A helical minibinder against a bacterial DUF3313 domain-containing protein

The surface that the binder covers on this bacterial DUF3313 domain-containing protein is made of strands, a helical region and several loops. Aliphatic side chains mix with polar ones on the strands and helices, and the loops carry a number of acidic residues. The binder, an 82-residue minibinder, meets this surface mainly through its first helix, with a few contacts from its second. All structures and binding effects described here come from computation and have yet to be confirmed by experiment.

Target sequence: MQRVRTTLFLAFALVNSGCLSTILGTKENKSKDYHMPAPGRGWDTIDPAEADAAYRNEKDNAILNISSTCGEERFRSLEELTKVVLRQLPDNTVSAPSRPMTIGGHPGLVTDAKGTVDGEDLDVRVAVVRSPKCIYDIILAGRKLDSSSQLAFDTALAGFSEGSKR

Starting binder sequence: QEEEEEEEEEEEEEELILYYQSRLLAIRIQFLRQELKEAEENGEDNDDTREEIRAIIKRLRKREQMLEMFKDARERWLRSRQ

The predicted pose of the binder on its target:
């Protein structure tokens, strides 16, 4: 495959990332009616890419993000949705059973997994939350998730709410 | 009738996988963009990371095209049933 020698065009593509999604017509039915607090000290807001919001802890090189979809996916079971997310983690291993949990007053499922991405080990914690309107996926990922990153994840879940027009 | 229901379930599962394919790809782009930003701040070129980001974006565009094709095919099929 020939390498594209258009570094300057990539800079233009970065400016047009949002426009490109609109131009291609790809529309995830994202939720406009929820709140999840930014994690606290040590976490910076980063470009969410395809997610709704994303944060990075530089010291731990961990990422926390949230994504939403408000389509027919909300009719699938939490277990099925979790499985589909984790299927995309090569060589994934689920170390413990998924934990049912109420998140923002809605049914949720939290799962810890390990896998590899490009030869690097990755720890992942996934929460899938189902409301009558939408599905939310809250994902913490890093090479080795420590207690402070897990606390940030737990704090985000505790502050999550749908319908928070405050 | 049963074959139609089974085929519809397979298409719905494939579509669901395509919708969710972006979840971990977003995480990966997020990691790679931070690596690239750090390289640029140090005046370093990181062509391998840049190419990997391009490859992932290309996969996301292909995913979006496939989702649009599923949507268009479903709409045409529904109209033909009226």
């Amino acid at each position: 495959m020939q390498r594209v020698r258009t570094t300057l065009f990539l800079a233009f593509a970065l400016v047009n990332s949002g426009c490109l999604s609109t131009i291609l017509g790809t529309k995830e039915n994202k939720s406009k009616d929820y709140h999840m607090p930014a994690p606290g000290r040590g976490w910076d807001t980063i470009d969410p890419a395809e997610a709704d919001a994303a944060y990075r802890n530089e010291k731990d090189n961990a990422i926390l993000n949230i994504s939403s979809t408000c389509g027919e996916e909300r009719f699938r079971s939490l277990e099925e949705l979790t499985k589909v997310v984790l299927r995309q983690l090569p060589d994934n291993t689920v170390s413990a059973p998924s934990r049912p949990m109420t998140i923002g007053g809605h049914p949720g499922l939290v799962t810890d997994a390990k896998g590899t991405v490009d030869g690097e080990d990755l720890d992942v914690r996934v929460a899938v939350v189902r409301s009558p309107k939408c599905i939310y996926d809250i994902i913490l990922a890093g090479r080795k998730l420590d207690s402070s990153s897990q606390l940030a994840f737990d704090t985000a879940l505790a502050g999550f709410s749908e319908g928070s027009k405050r | 009738q049963e074959e139609e229901e089974e085929e519809e379930e397979e298409e719905e599962e494939e579509e669901l996988i395509l919708y969710y394919q972006s979840r971990l790809l977003a995480i990966r782009i997020q990691f790679l963009r931070q690596e690239l930003k750090e390289a640029e701040e140090n005046g370093e070129d990181n062509d391998d990371t840049r190419e990997e980001i391009r490859a992932i974006i290309k996969r996301l565009r292909k995913r979006e095209q496939m989702l649009e094709m599923f949507k268009d095919a479903r709409e045409r099929w529904l109209r033909s049933r009226q």

The R23K mutant is predicted to underperform the starting design, which is the current lead. Arg23, on the binder's first helix, lies against the target's Ser67 and forms a salt bridge with its Asp137. Lysine keeps the charge, but the mutant cannot be placed reliably on the target, which suggests that arginine's reach or its broad guanidinium group matters.

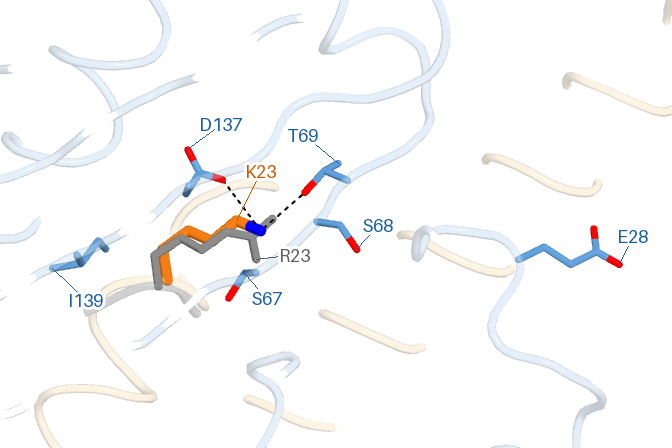
R23K near target Ser67, Thr69 and Asp137, with the old side chain in gray, the new one in orange and target residues in blue. Dashes in these pictures mark polar contacts in a single prediction; only those that persist from model to model count as bonds in the text.

By the model's reckoning, Y20K makes a weaker binder than the current lead. Binder Tyr20 rests against Glu73, Leu81, Val84 and Val85 in the target's helical region. No dependable pose emerges with lysine, whose slim, charged side chain is probably a poor cover for this largely hydrophobic patch.

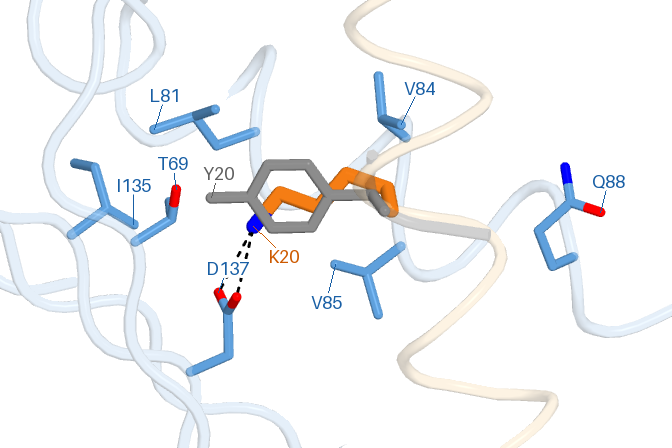
Y20K with target Leu81, Val84 and Val85.

The edit E64K is predicted to weaken binding. Glu64, on the binder's second helix, hydrogen-bonds to target Thr26 but also sits near the like charge of target Glu50. Reversing the charge should relieve that repulsion, so the Thr26 contact may be worth more, although the mutant's placement is too uncertain to tell.

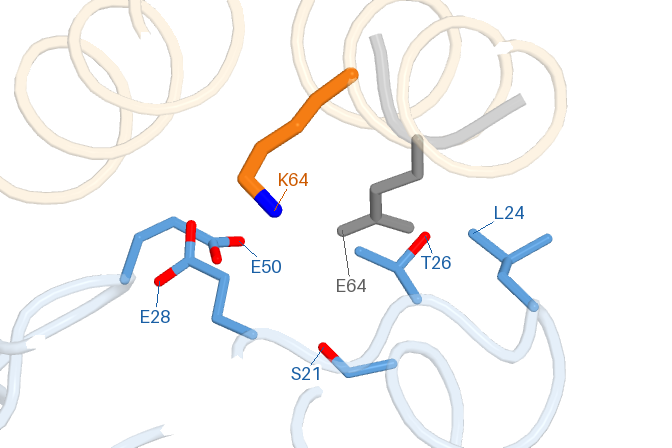
E64K laid onto the earlier design's pose, near target Thr26 and Glu50.

With E13I+E51Q included, the binder is expected to fall short of the current lead. Binder Glu13 forms a salt bridge with target Arg87, whereas binder Glu51 has no lasting contact. Isoleucine cannot pair with arginine, which is a plausible cost, but the pose is unresolved and the two edits cannot be separated.

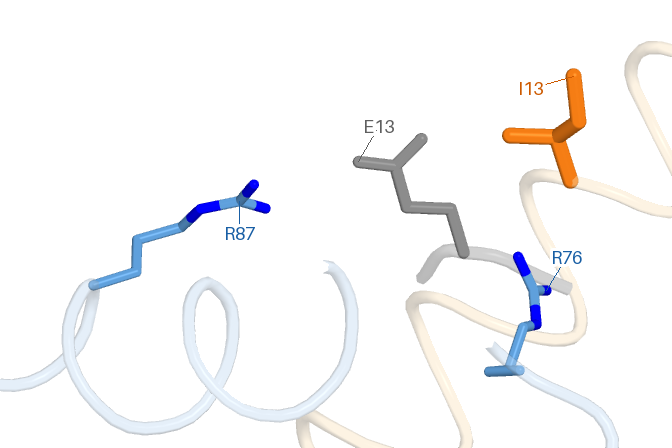
E13I laid onto the earlier design's pose, with target Arg76 and Arg87.

The E51Q+R61L mutant shows reduced binding in the predictions. Of the two binder residues replaced, only Arg61 keeps steady contact, leaning on the target's Leu24. Leucine might seem a natural partner there, yet no clear binding arrangement results. Either edit could be responsible, since E51Q also appears in the previous mutant.

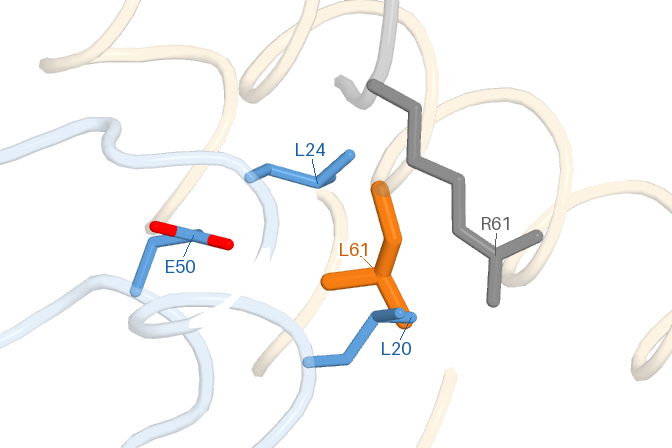
R61L laid onto the earlier design's pose, with target Leu20, Leu24 and Glu50.

R23Q+I27R is predicted to underperform the current lead by a wide margin. Glutamine removes the charge with which binder Arg23 pairs with target Asp137. Binder Ile27 nestles among the target's strand residues Ile63, Asn65, Ile139 and Ala141, a mostly nonpolar site likely to resist a long, charged arginine. The mutant has no trustworthy pose, and both edits may contribute.

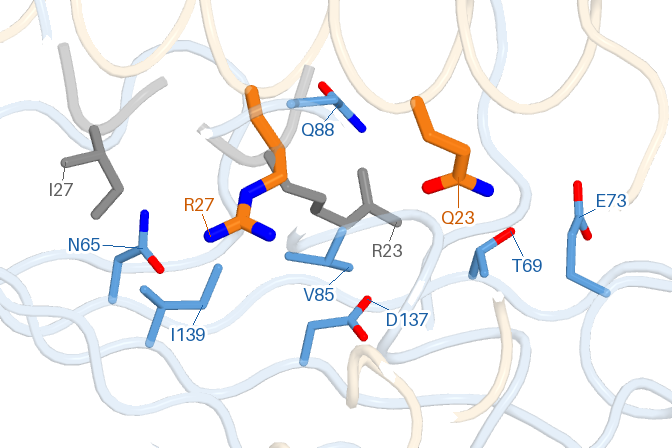
R23Q+I27R laid onto the earlier design's pose, with target Asn65, Asp137 and Ile139.

As modelled, R59K+L78Y is a stronger binder than the current lead. Both positions are on the binder's second helix, and neither holds a steady contact with the target before or after the change. Elsewhere, binder Arg23 gains a hydrogen bond to target Thr69. The effect may be indirect, but the contacts do not reveal how it arises or which edit causes it. This mutant becomes the current lead, and both edits are carried forward.

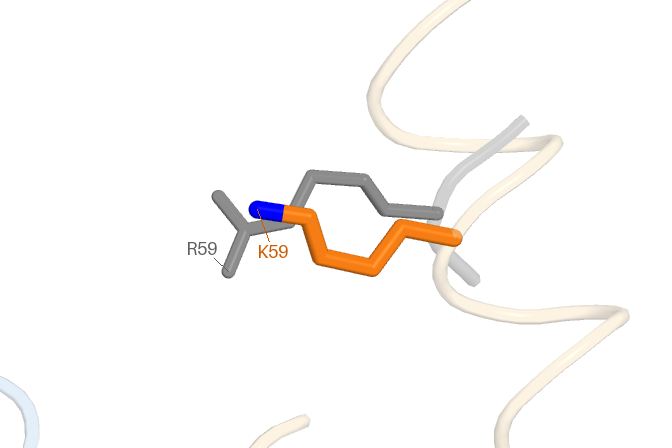
R59K, with no target residue close enough to be drawn.

On this background, L60Y is predicted to weaken binding greatly. Leu60, on the binder's second helix, sits against the target's loop residue Glu50. A bulkier tyrosine may not fit beside that loop, though the mutant is not positioned with enough certainty to show a clash.

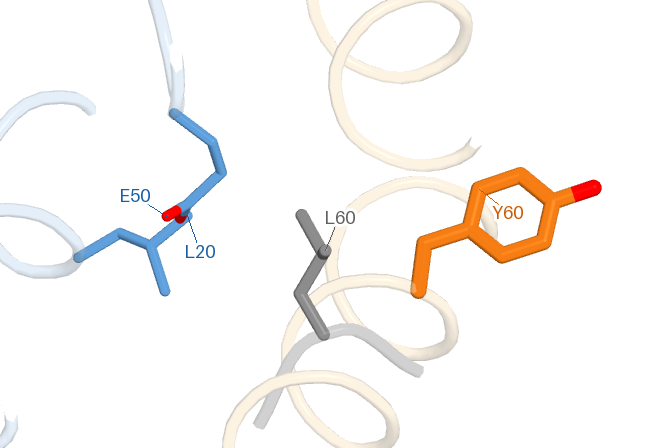
L60Y laid onto the earlier design's pose, with target Leu20 and Glu50.

A binder carrying Y20F+R50S is expected to fall far behind the current lead. Phenylalanine keeps the ring that binder Tyr20 sets against target Leu81, Val84 and Val85, but lacks its hydroxyl. Binder Arg50 has no stable target contact, although serine there could destabilize the second helix. With the pose in doubt and the edits paired, the loss cannot be assigned to the hydroxyl alone.

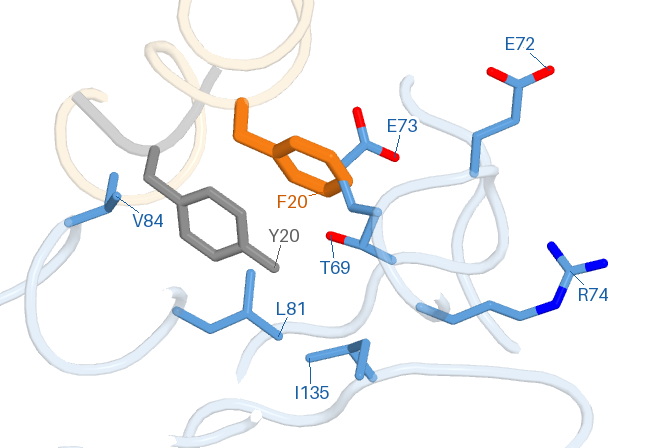
Y20F laid onto the earlier design's pose, with target Glu73, Leu81 and Val84.

The E13H mutant shows reduced computed binding. The salt bridge from binder Glu13 to target Arg87 becomes a hydrogen bond from histidine, and binder Tyr19 loses contact with target Thr69. A largely neutral histidine is probably a less attractive partner for arginine than a carboxylate is.

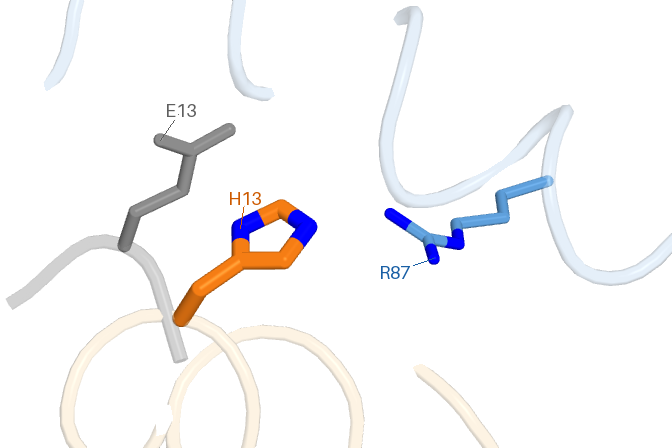
E13H beside target Arg87.

Q21A is predicted to underperform the current lead severely. Binder Gln21 lies against Gln88 in the target's helical region, and with alanine the complex is no longer well defined. Since alanine suits helices, lost side-chain contact is a likelier cause than damage to the binder's fold.

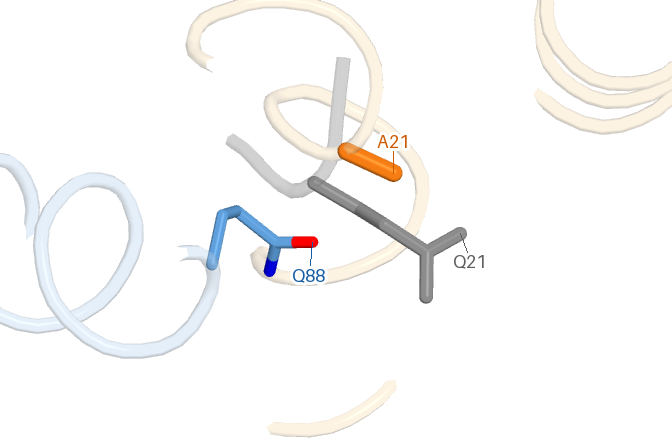
Q21A beside target Gln88.

By the model's estimate, R23K+Q34A is a much weaker binder than the current lead. Binder Ala34 still touches target Arg56, as Gln34 does. Binder Lys23, however, only grazes target Glu50 and Ser67, without arginine's links to Thr69 and Asp137. The binder shifts: its Tyr20 hydrogen-bonds to target Asp137, and its Arg28 trades target Asp118 for Glu120. These changes point toward position 23, without excluding a cost from Q34A.

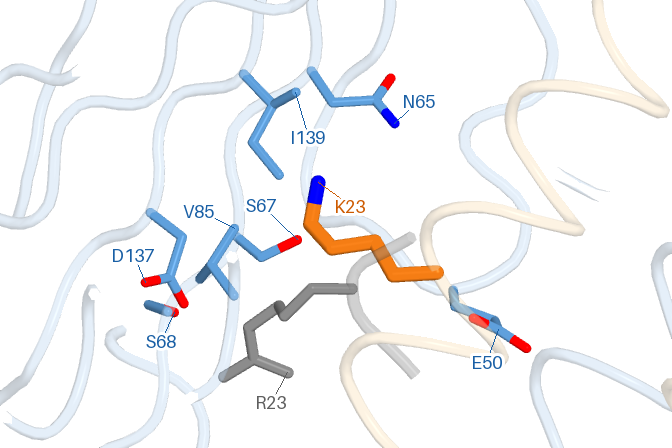
R23K with target Glu50, Ser67 and Asp137.

R23K alone, now made in the current lead, is predicted to weaken binding sharply. No reliable pose remains once binder Arg23, with its bonds to target Thr69 and Asp137, is replaced. The edit thus suffices for a large loss, probably because guanidinium can engage both partners at once in a way that lysine's amino group cannot.

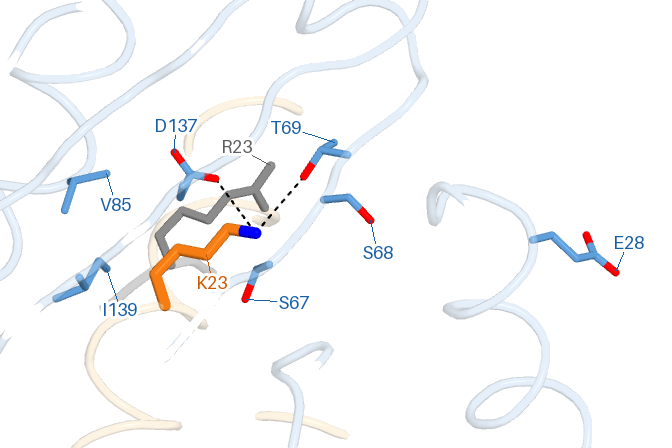
R23K with target Ser67, Thr69 and Asp137.

With R61V in place, the binder is expected to trail the current lead by a long way. Binder Arg61 only brushes target Cys19 in this lead, and valine makes no persistent contact. The pose nevertheless moves, parting binder Glu13 from target Arg87 and binder Leu16 from target Glu80 and Val84, while other contacts form. Beta-branched valine is a poor helix former, but the local contacts do not explain so large a loss.

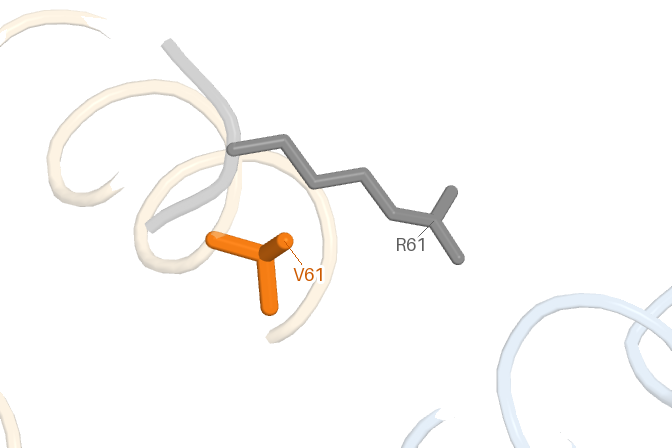
R61V with the old binder laid onto the new pose, and no target residue close enough to be drawn.

The F31Y+R61A mutant shows greatly reduced binding in the model. Binder Phe31 fits against target Asn61, Ile63, Leu122 and Ala141. Tyrosine keeps most of this packing and adds hydrogen bonds to the target backbone at Asn61, Ala141 and Gly142, while binder Ala61 lacks even arginine's faint contact. The binder shifts, and its Leu16, Ile17 and Arg23 lose target Arg76, Arg87 and Thr69 respectively. New hydrogen bonds therefore do not guarantee a gain. The hydroxyl may displace the helix, but every mutant lacking binder Arg61 fares worse, so the cause remains open.

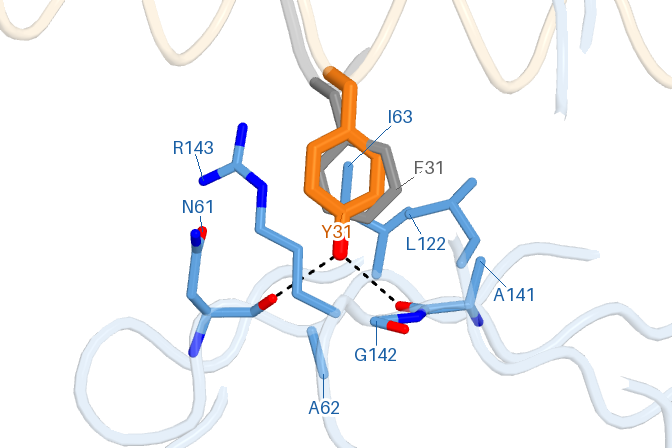
F31Y with target Asn61, Ile63, Leu122, Ala141 and Gly142.

A26N is predicted to outperform the current lead. Ala26, on the binder's first helix, scarcely reaches target Pro48, Glu50, Ala51 and Asn65. Asparagine hydrogen-bonds to the backbone of target Pro48, and its short amide seems well sized to span the gap to this loop. Binder Tyr19 also gains a hydrogen bond to target Thr69, and binder Arg23 and Leu24 gain packing against target Ile139 and Val117 respectively. These gains apparently outweigh the loss of the salt bridges from binder Glu13 and Arg28 to target Arg87 and Asp118, and of binder Leu60's contact with target Glu50. The edit is kept.

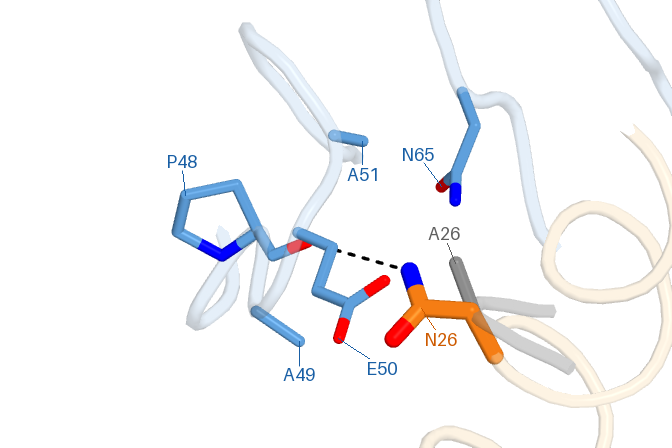
A26N with target Pro48, Glu50, Ala51 and Asn65.

The best design overall is A26N+R59K+L78Y. It is predicted to bind far better than the starting design, and its interface is modelled with confidence.

Final binder sequence: QEEEEEEEEEEEEEELILYYQSRLLNIRIQFLRQELKEAEENGEDNDDTREEIRAIIKKLRKREQMLEMFKDARERWYRSRQ

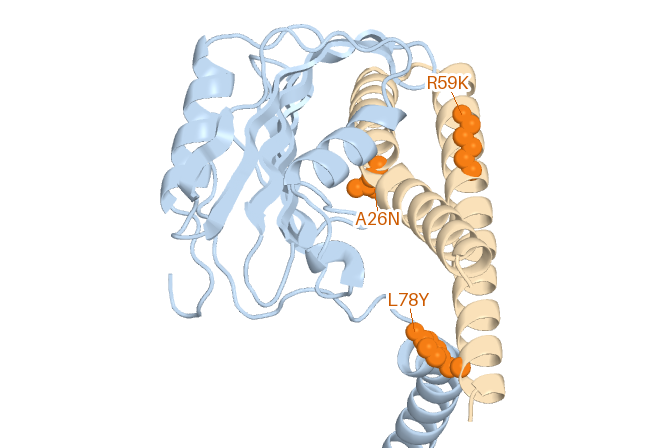
The whole final complex, with the target in pale blue, the binder in pale orange and the side chains of A26N+R59K+L78Y as orange spheres.

For this target, the predictions favor a binder helix with a long hydrophobic face. The binder's Leu16, Ile17 and Tyr20 cover the target's helical region around Val84, and its Leu24, Ile27 and Phe31 continue across the target's Ile139, Ile63 and Leu122. Polar side chains of suitable length complete that face: arginine at binder position 23 for target Asp137 and Thr69, glutamine at 21 against target Gln88, and asparagine at 26 and glutamine at 30 for the target's loop backbone around Pro48. In the final model, complementary charges add to these contacts, with binder Arg28, Lys59, Arg63, Glu38 and Glu64 pairing with target Glu120, Asp118, Glu50, Arg56 and Lys27 respectively.

The predictions also favor keeping the binder's Lys59 and Tyr78 together, and retaining its Glu13 and Arg61 even though neither has a steady contact in the final complex. They disfavor lysine at binder positions 20, 23 and 64, alanine at 21 and tyrosine at 60. Arginine at 27 and exchanges between phenylalanine and tyrosine at 20 or 31 also warrant caution, although that evidence comes only from paired edits.